# A nanobody against the strand edge of a DUF3107 protein

An exposed β-strand offers backbone hydrogen bonds to any chain that can lie alongside it, but water offers the same bonds, so a binder must also suit the surrounding side chains. In this DUF3107 domain-containing protein from Actinomycetes, those included hydrophobic groups on a neighbouring helix and a scattering of charges. All structures and binding outcomes here were predicted by computation, and none was measured.

Target sequence: MEVKIGIADSNRELVFKTGMSPEDVRSRVETALTADSKAVLELEDEKGRSFLVSTDKVAYVEIGETVRRPVGFLS

Starting nanobody: EVQLVESGGGLVQTGDSLRLSCAASGSGVFFLVMAWFRQAPGKQRELVARVRLVSRTEYADFAKVRFTISRDTAKQTVYLQMSSLRPEDTAVYYCAVPYGGGRYWGQGTQVTVSS

Backbone model:
Amino acid sequence: MEVKIGIADSNRELVFKTGMSPEDVRSRVETALTADSKAVLELEDEKGRSFLVSTDKVAYVEIGETVRRPVGFLS
Amino acid sequence: EVQLVESGGGLVQTGDSLRLSCAASGSGVFFLVMAWFRQAPGKQRELVARVRLVSRTEYADFAKVRFTISRDTAKQTVYLQMSSLRPEDTAVYYCAVPYGGGRYWGQGTQVTVSS
């Protein structure tokens, strides 16, 4: 699953693939959104590396395409 | 795709209040920054207010006292409560979010304040 993080005050995106479920990513983003103080958004890529971004520096989080092409009718 | 749907504009008299709403939607997108801008006829579009986190808000000088930005994070909706409206507040009010390396705008909602 691909995750894009838009960086505040920049035209840049951080893009990586994660093994986290969409629900887990949403939960972390929602927790960061509702924090009363500065927090850190921590997500993991497929290799288990942690990406840590201050919530002050995040403009948006997009959960990329998770669609797999179904091939159940052929092959 | 990201969609911004603004509402709440209209014709009001000097001293009235209005509450603008903007619902942001996008498949799998969560916005941490949401903002209101306005554009009066013949003028450049200008920031009115921005919210970054629940407690982090920024206001233009003209808006600091009379306007309040707030958000409903569950609905991804941003509000602009406008009080003590003046004829100079007449403008198209735009919802904005940072997206795709740029800024994405709604269609705008007209606010007209008669004297």

Numbering is sequential along each chain and follows no antibody scheme. Residues belong to the nanobody unless marked as the target's. Each mutant was compared with its parent, the best design up to that point.

In the starting model, CDR1 paired with the target strand from Ala59 to Ile63. CDR2 lay by the target's helical segments and acidic loops, while CDR3 met target Ala59, Tyr60 and Glu62.

## The strand edge and its flanks

With p.Leu32Ser + p.Tyr99Leu, predicted binding was weaker. In the parent, Leu32 of CDR1 had nestled against target Leu33, Val58 and Ala59, while Tyr99 of CDR3 lay on target Tyr60 and hydrogen-bonded to target Glu62. The mutant could not be placed reliably. Stripping hydrophobic surface from both loops may have been responsible, but neither change could be blamed alone.

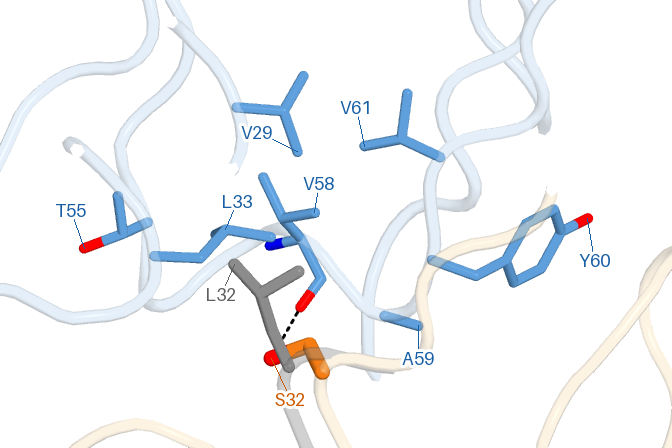
The p.Leu32Ser site near target Leu33, Val58 and Ala59, with the old side chain gray, the new one orange and target residues blue. Here and below, any dashes link polar atoms that lie close in one sampled model; the text goes by what most predictions agree on, which may be fewer bonds.

The pair p.Ser55Asp + p.Gly100Lys came out level in the prediction. In CDR2, Asp55 lost the serine's hydrogen bond to the backbone of target Asp36. In CDR3, Lys100 kept the backbone bond to target Tyr60 and added salt bridges to target Glu13 and Glu62, but approached the like-charged target Lys4. Gains and losses may have cancelled.

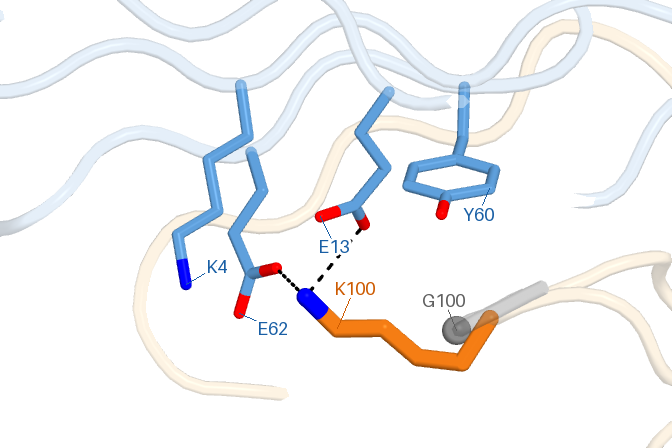
The p.Gly100Lys change with target Lys4, Glu13, Tyr60 and Glu62.

Predicted binding was about the same with p.Leu32Gly. The leucine's hydrophobic contacts vanished, but the backbone bond to target Ala59 survived, and Val54 in CDR2 gained contact with target Ser37. Losing the leucine's bulk was therefore unlikely to be the whole explanation for the first mutant.

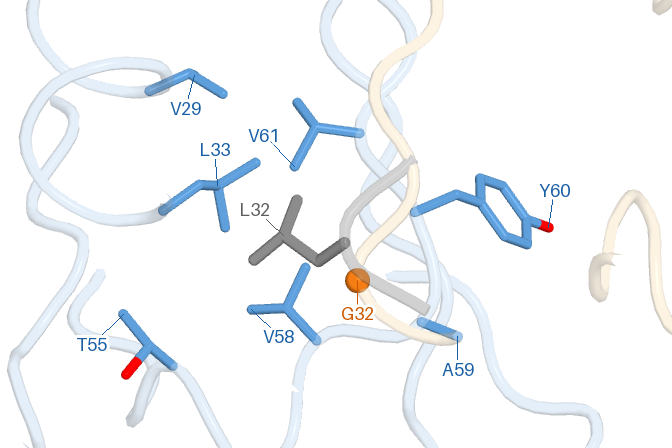
The p.Leu32Gly change beside target Leu33, Val58 and Ala59.

The combination p.Gly28Tyr + p.Arg52Ile + p.Gly100Ser was expected to leave affinity much as it was. Tyr28 in CDR1 and Ser100 retained the glycines' backbone bonds to target Ile63 and Tyr60, respectively. Ile52 in CDR2 gave up the salt bridge to target Asp9, and Leu32 newly reached target Thr55. That bridge seemed dispensable, at least in this company.

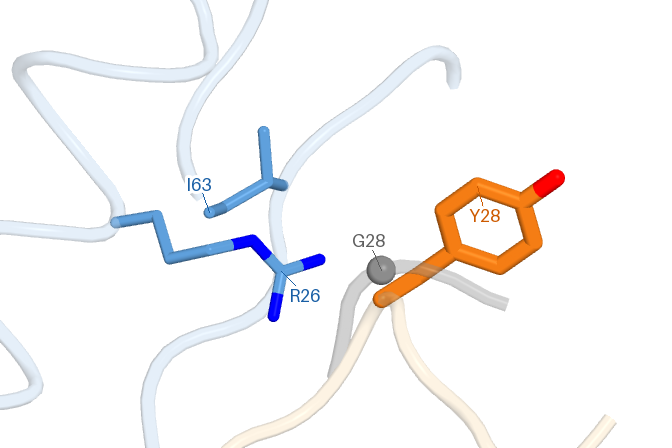
The p.Gly28Tyr change near target Arg26 and Ile63.

The mutant p.Phe30Ile + p.Val33Ile came out ahead in the prediction and became the parent. Both CDR1 positions kept their backbone bonds, to target Val61 and Ala59 respectively. Ile30 still leaned on target Arg26 and Val29 but no longer reached target Ile63, Ile33 covered target Ala59 as valine had, and Phe31 lost touch with target Tyr60. These contacts did not explain the gain. Isoleucine's preference for extended backbone may have helped the pairing.

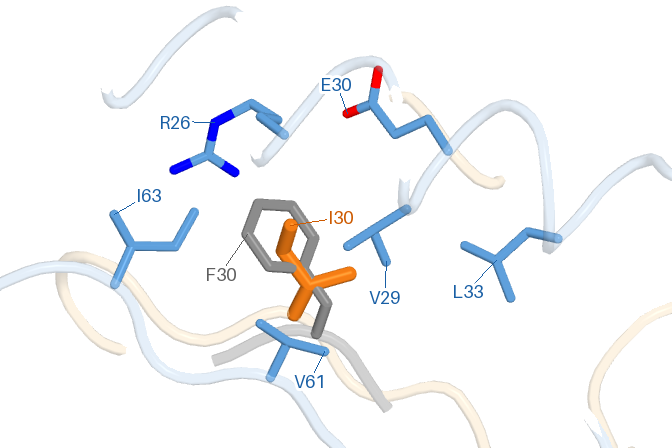
The p.Phe30Ile change among target Arg26, Val29, Val61 and Ile63.

## CDR2 and the rim of the interface

Introducing p.Arg103Asn made little difference to predicted binding. Neither side chain at this CDR3 position engaged the target consistently, although Phe31 regained its contact with target Tyr60.

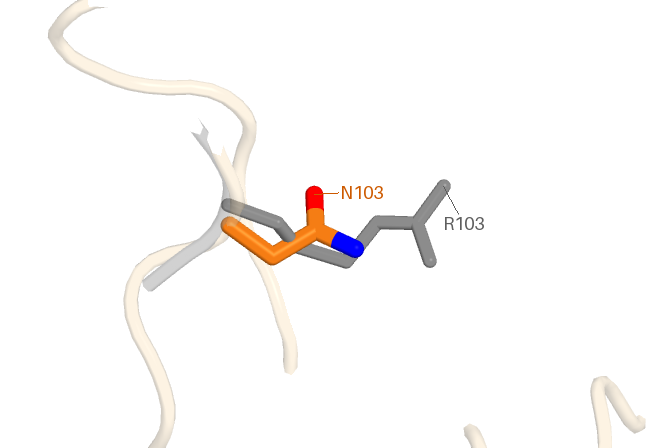
The p.Arg103Asn change, with no target residue near enough to draw.

The mutant p.Val29Tyr + p.Leu53Thr + p.Val54Trp tied with the parent by the score. Tyr29 in CDR1 added a hydrogen bond to target Glu62, which valine had only rested against, and Phe31 again met target Tyr60. In CDR2, Thr53 kept contact with target Thr55 but let go of target Ala32 and Leu33. Trp54 spread over the target loop from Ala35 to Lys38, without the valine's backbone bond to target Leu33. Covering this polar loop brought no net benefit in this combination.

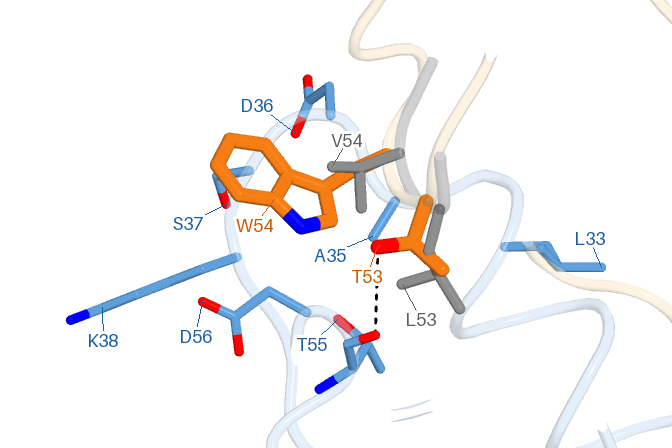
The p.Val54Trp and p.Leu53Thr changes with target Leu33, Ala35 to Lys38, and Thr55.

For p.Arg103Tyr, expected affinity hardly moved. The aromatic ring found no lasting partner on the target, just as the arginine had found none.

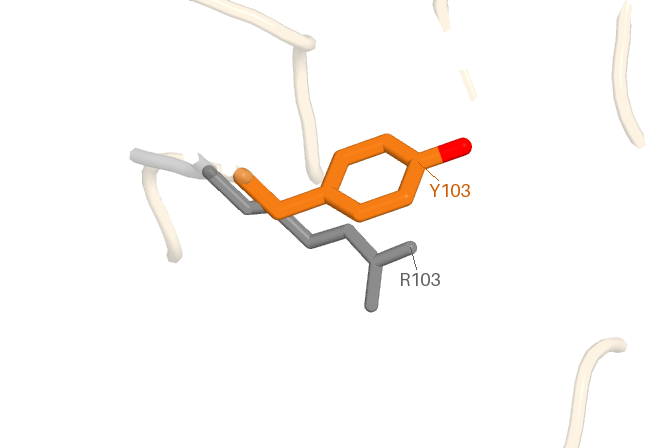
The p.Arg103Tyr change, with no target residue within drawing range.

On its own, p.Ser55Asp was neutral in the prediction. In this parent Ser55 already lacked a persistent target contact, and aspartate made none either, though neighbouring Val54 came against target Asp36.

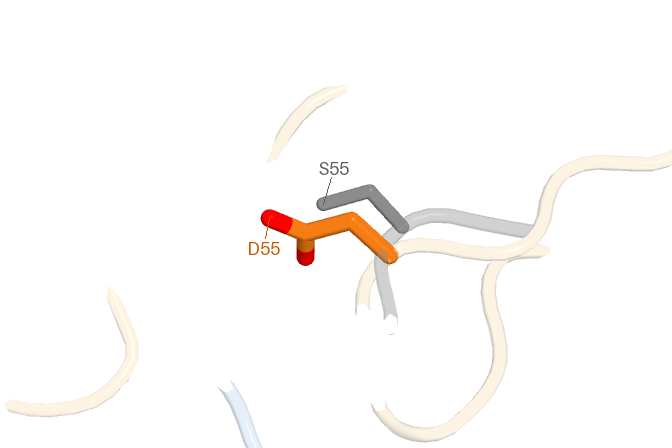
The p.Ser55Asp change, with no target residue close enough to show.

Predicted binding held steady with p.Leu32His + p.Arg103Lys. His32 preserved the leucine's contacts except that with target Tyr60, and hydrogen-bonded to the backbone of target Thr55 and Val58. Lys103 stayed clear of the target. Meanwhile Arg52 lost its bridge to target Asp9, and both Val54 and framework Thr73 lost their hold on target Leu33, perhaps offsetting the new bonds.

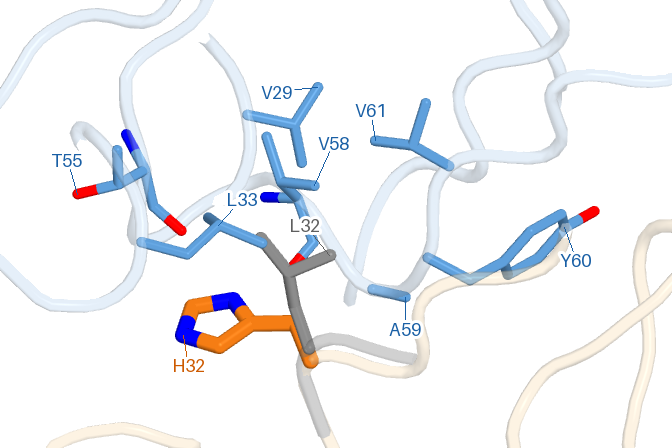
The p.Leu32His change beside target Leu33, Thr55, Val58 and Ala59.

The single change p.Val54Asp was expected to reduce affinity. The backbone bond to target Leu33 gave way to a glancing contact, Thr73 left that same leucine, and Arg52 traded its bridge to target Asp9 for a bond to the backbone of target Thr55. Similar losses had been tolerated in other mutants, so the carboxylate itself was the likelier problem. It would be costly to dehydrate beside a leucine, and target Asp36 was nearby.

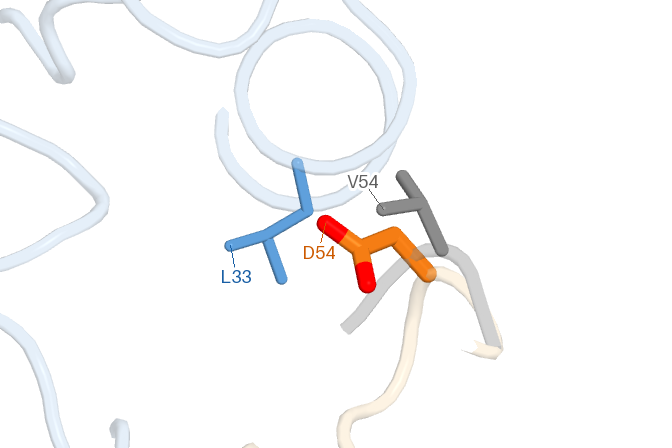
The p.Val54Asp change near target Leu33, with the old binder laid onto the new pose.

## The seam between helix and strand, and the surfaces beside it

Predicted binding was stronger with p.Val29Ile + p.Leu53Ser + p.Gly100Arg, and all three changes were carried forward. Ile29 rested on target Glu62 as valine had, while Ser53 only brushed the target where leucine had sat against its Ala32, Leu33 and Thr55. Arg100 kept the backbone bond to target Tyr60 and formed a salt bridge with target Glu62, despite the nearby target Lys4. The bridge was an attractive explanation, but lysine had made one too without a net gain, and arginine was never tested alone.

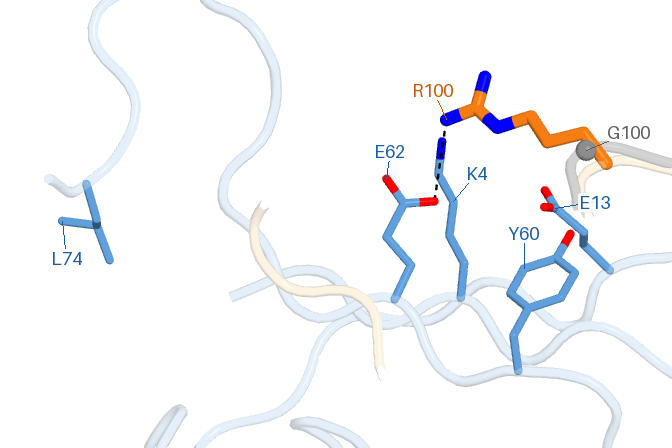
The p.Gly100Arg change with target Lys4, Glu13, Tyr60 and Glu62.

Shortening a side chain with p.Val54Ala left the prediction essentially unchanged. The backbone bond to target Leu33 remained, while contact shifted from target Thr34 to target Ala35, Asp36 and Ser37. Valine's branching apparently contributed little.

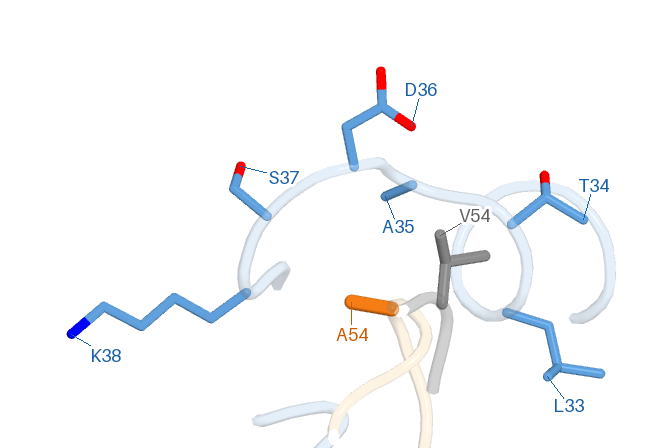
The p.Val54Ala change along the target stretch from Leu33 to Lys38.

The mutant p.Leu32Phe was superior by the score and took over as parent. Phe32 retained the backbone bond to target Ala59 and the contacts with target Leu33, Val58 and Ala59. It gave up target Tyr60 but reached target Val29 and Thr55. Since glycine, and histidine in a paired change, had merely matched leucine, I inferred that this seam tolerated several residues but rewarded a large nonpolar ring spanning helix and strand.

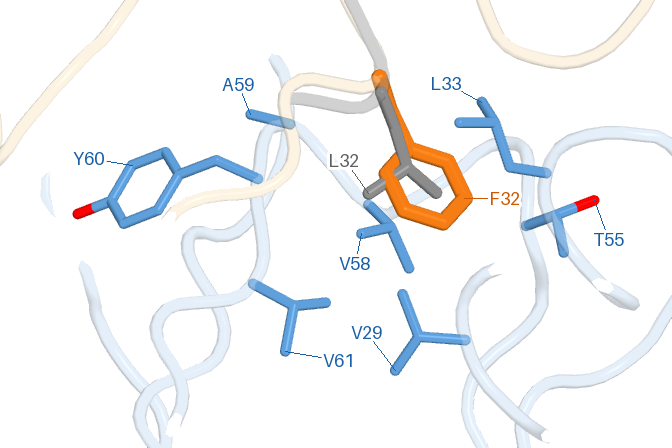
The p.Leu32Phe change among target Val29, Leu33, Thr55, Val58 and Ala59.

No appreciable shift in affinity was predicted for p.Ile33Gln + p.Gly101Leu. Gln33 kept the backbone bond to target Ala59 but lost the isoleucine's nonpolar contacts with target Ala8 and Ala59. Leu101 in CDR3 settled against target Asn11, which glycine had only grazed. Phe32 also reached target Ala32, and Ser55 bonded to the backbone of target Asp36, so compensation was possible.

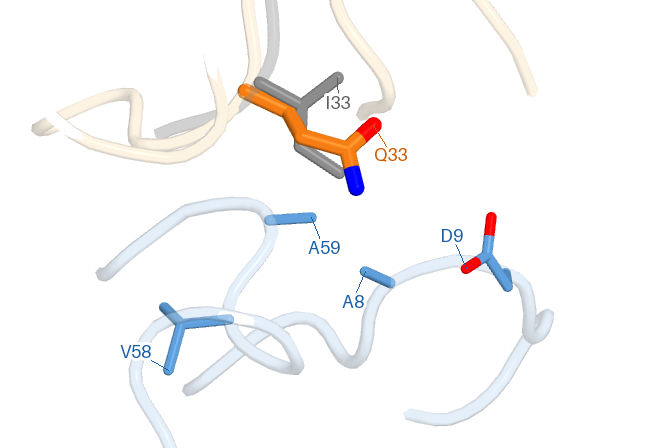
The p.Ile33Gln change near target Ala8, Asp9, Val58 and Ala59.

Removing a hydroxyl with p.Tyr99Phe gave a result on a par with the parent in the prediction. The ring stayed on target Tyr60, while both the contact and the hydrogen bond with target Glu62 disappeared. That bond seemed worth little, perhaps because water could replace it.

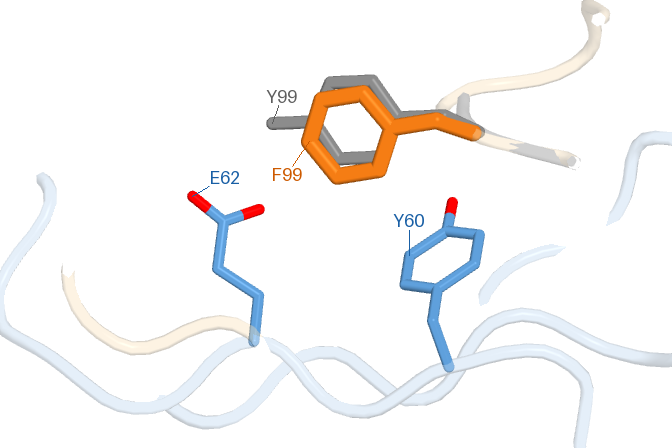
The p.Tyr99Phe change with target Tyr60 and Glu62.

The pair p.Ser53Gly + p.Val54Gly was expected to enhance affinity, and it was kept. Gly53, like serine, only skimmed the target. Gly54 held the backbone bond to target Leu33 while shedding the valine's contacts with target Thr34, Ala35 and Asp36. Phe32 gained target Ala32 and Val61. A smaller, more flexible CDR2 may have let the ring seat more fully, though the two changes were not separated.

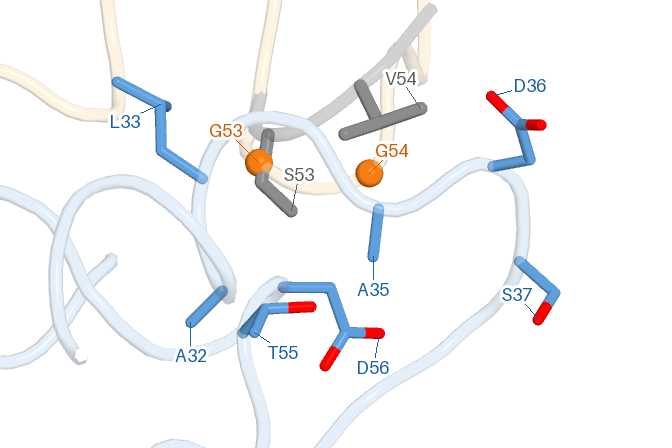
The p.Val54Gly and p.Ser53Gly changes near target Leu33, Ala35, Asp36 and Thr55.

With p.Gly28Asp + p.Ile30Asn + p.Gly54Ala, the design came out far behind in the prediction. No dependable complex emerged, so the parent's backbone bonds from these positions to target Ile63, Val61 and Leu33 could not be followed. Tyrosine at 28 and alanine at 54 had been tolerated in earlier parents. Suspicion thus fell on the new charge at 28 or the polar Asn30, where isoleucine had covered target Arg26 and Val29, but neither was isolated.

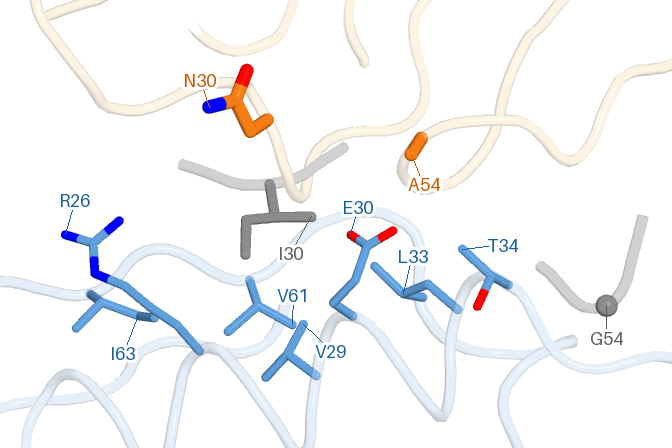
The p.Ile30Asn and p.Gly54Ala changes with target Arg26, Val29, Leu33 and Val61.

## The assembled interface

The best design carried p.Val29Ile + p.Phe30Ile + p.Leu32Phe + p.Val33Ile + p.Leu53Gly + p.Val54Gly + p.Gly100Arg. Its predicted binding was far stronger than that of the starting nanobody, and its interface was modelled with confidence.

Final nanobody: EVQLVESGGGLVQTGDSLRLSCAASGSGIIFFIMAWFRQAPGKQRELVARVRGGSRTEYADFAKVRFTISRDTAKQTVYLQMSSLRPEDTAVYYCAVPYRGGRYWGQGTQVTVSS

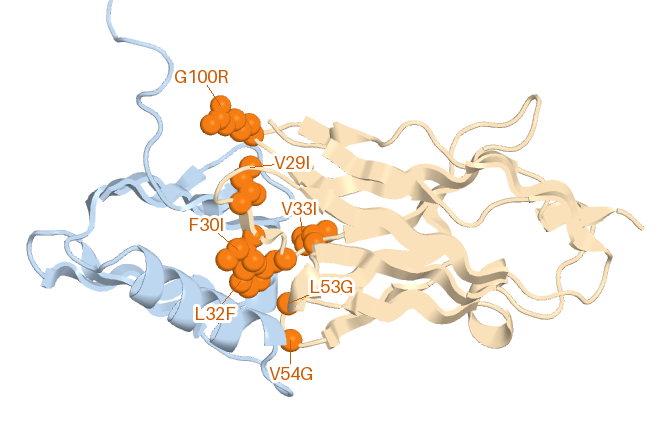
The whole final complex, with the target pale blue, the binder pale orange and side chains that differ from the start as orange spheres.

The predictions favored a CDR1 that paired its backbone with target Ala59, Val61 and Ile63 and carried hydrophobic side chains at positions 29 to 33. The clearest preference was for phenylalanine at 32, between target Val29, Leu33 and Val58. Isoleucines at 30 and 33 were favored as a pair.

In CDR2, the models preferred glycines at 53 and 54, with the backbone bonded to target Leu33. In CDR3 they supported an aromatic ring at 99 over target Tyr60, its hydroxyl optional, and, less certainly, arginine at 100 facing target Glu62. Positions 55 and 103 were indifferent to the changes tried.

The predictions argued against aspartate at 54, against serine at 32 together with leucine at 99, and against the combination that put polar side chains at 28 and 30. Extra polar contacts alone were a poor guide to predicted affinity, and the design they favored was built on backbone pairing and a well-filled hydrophobic seam.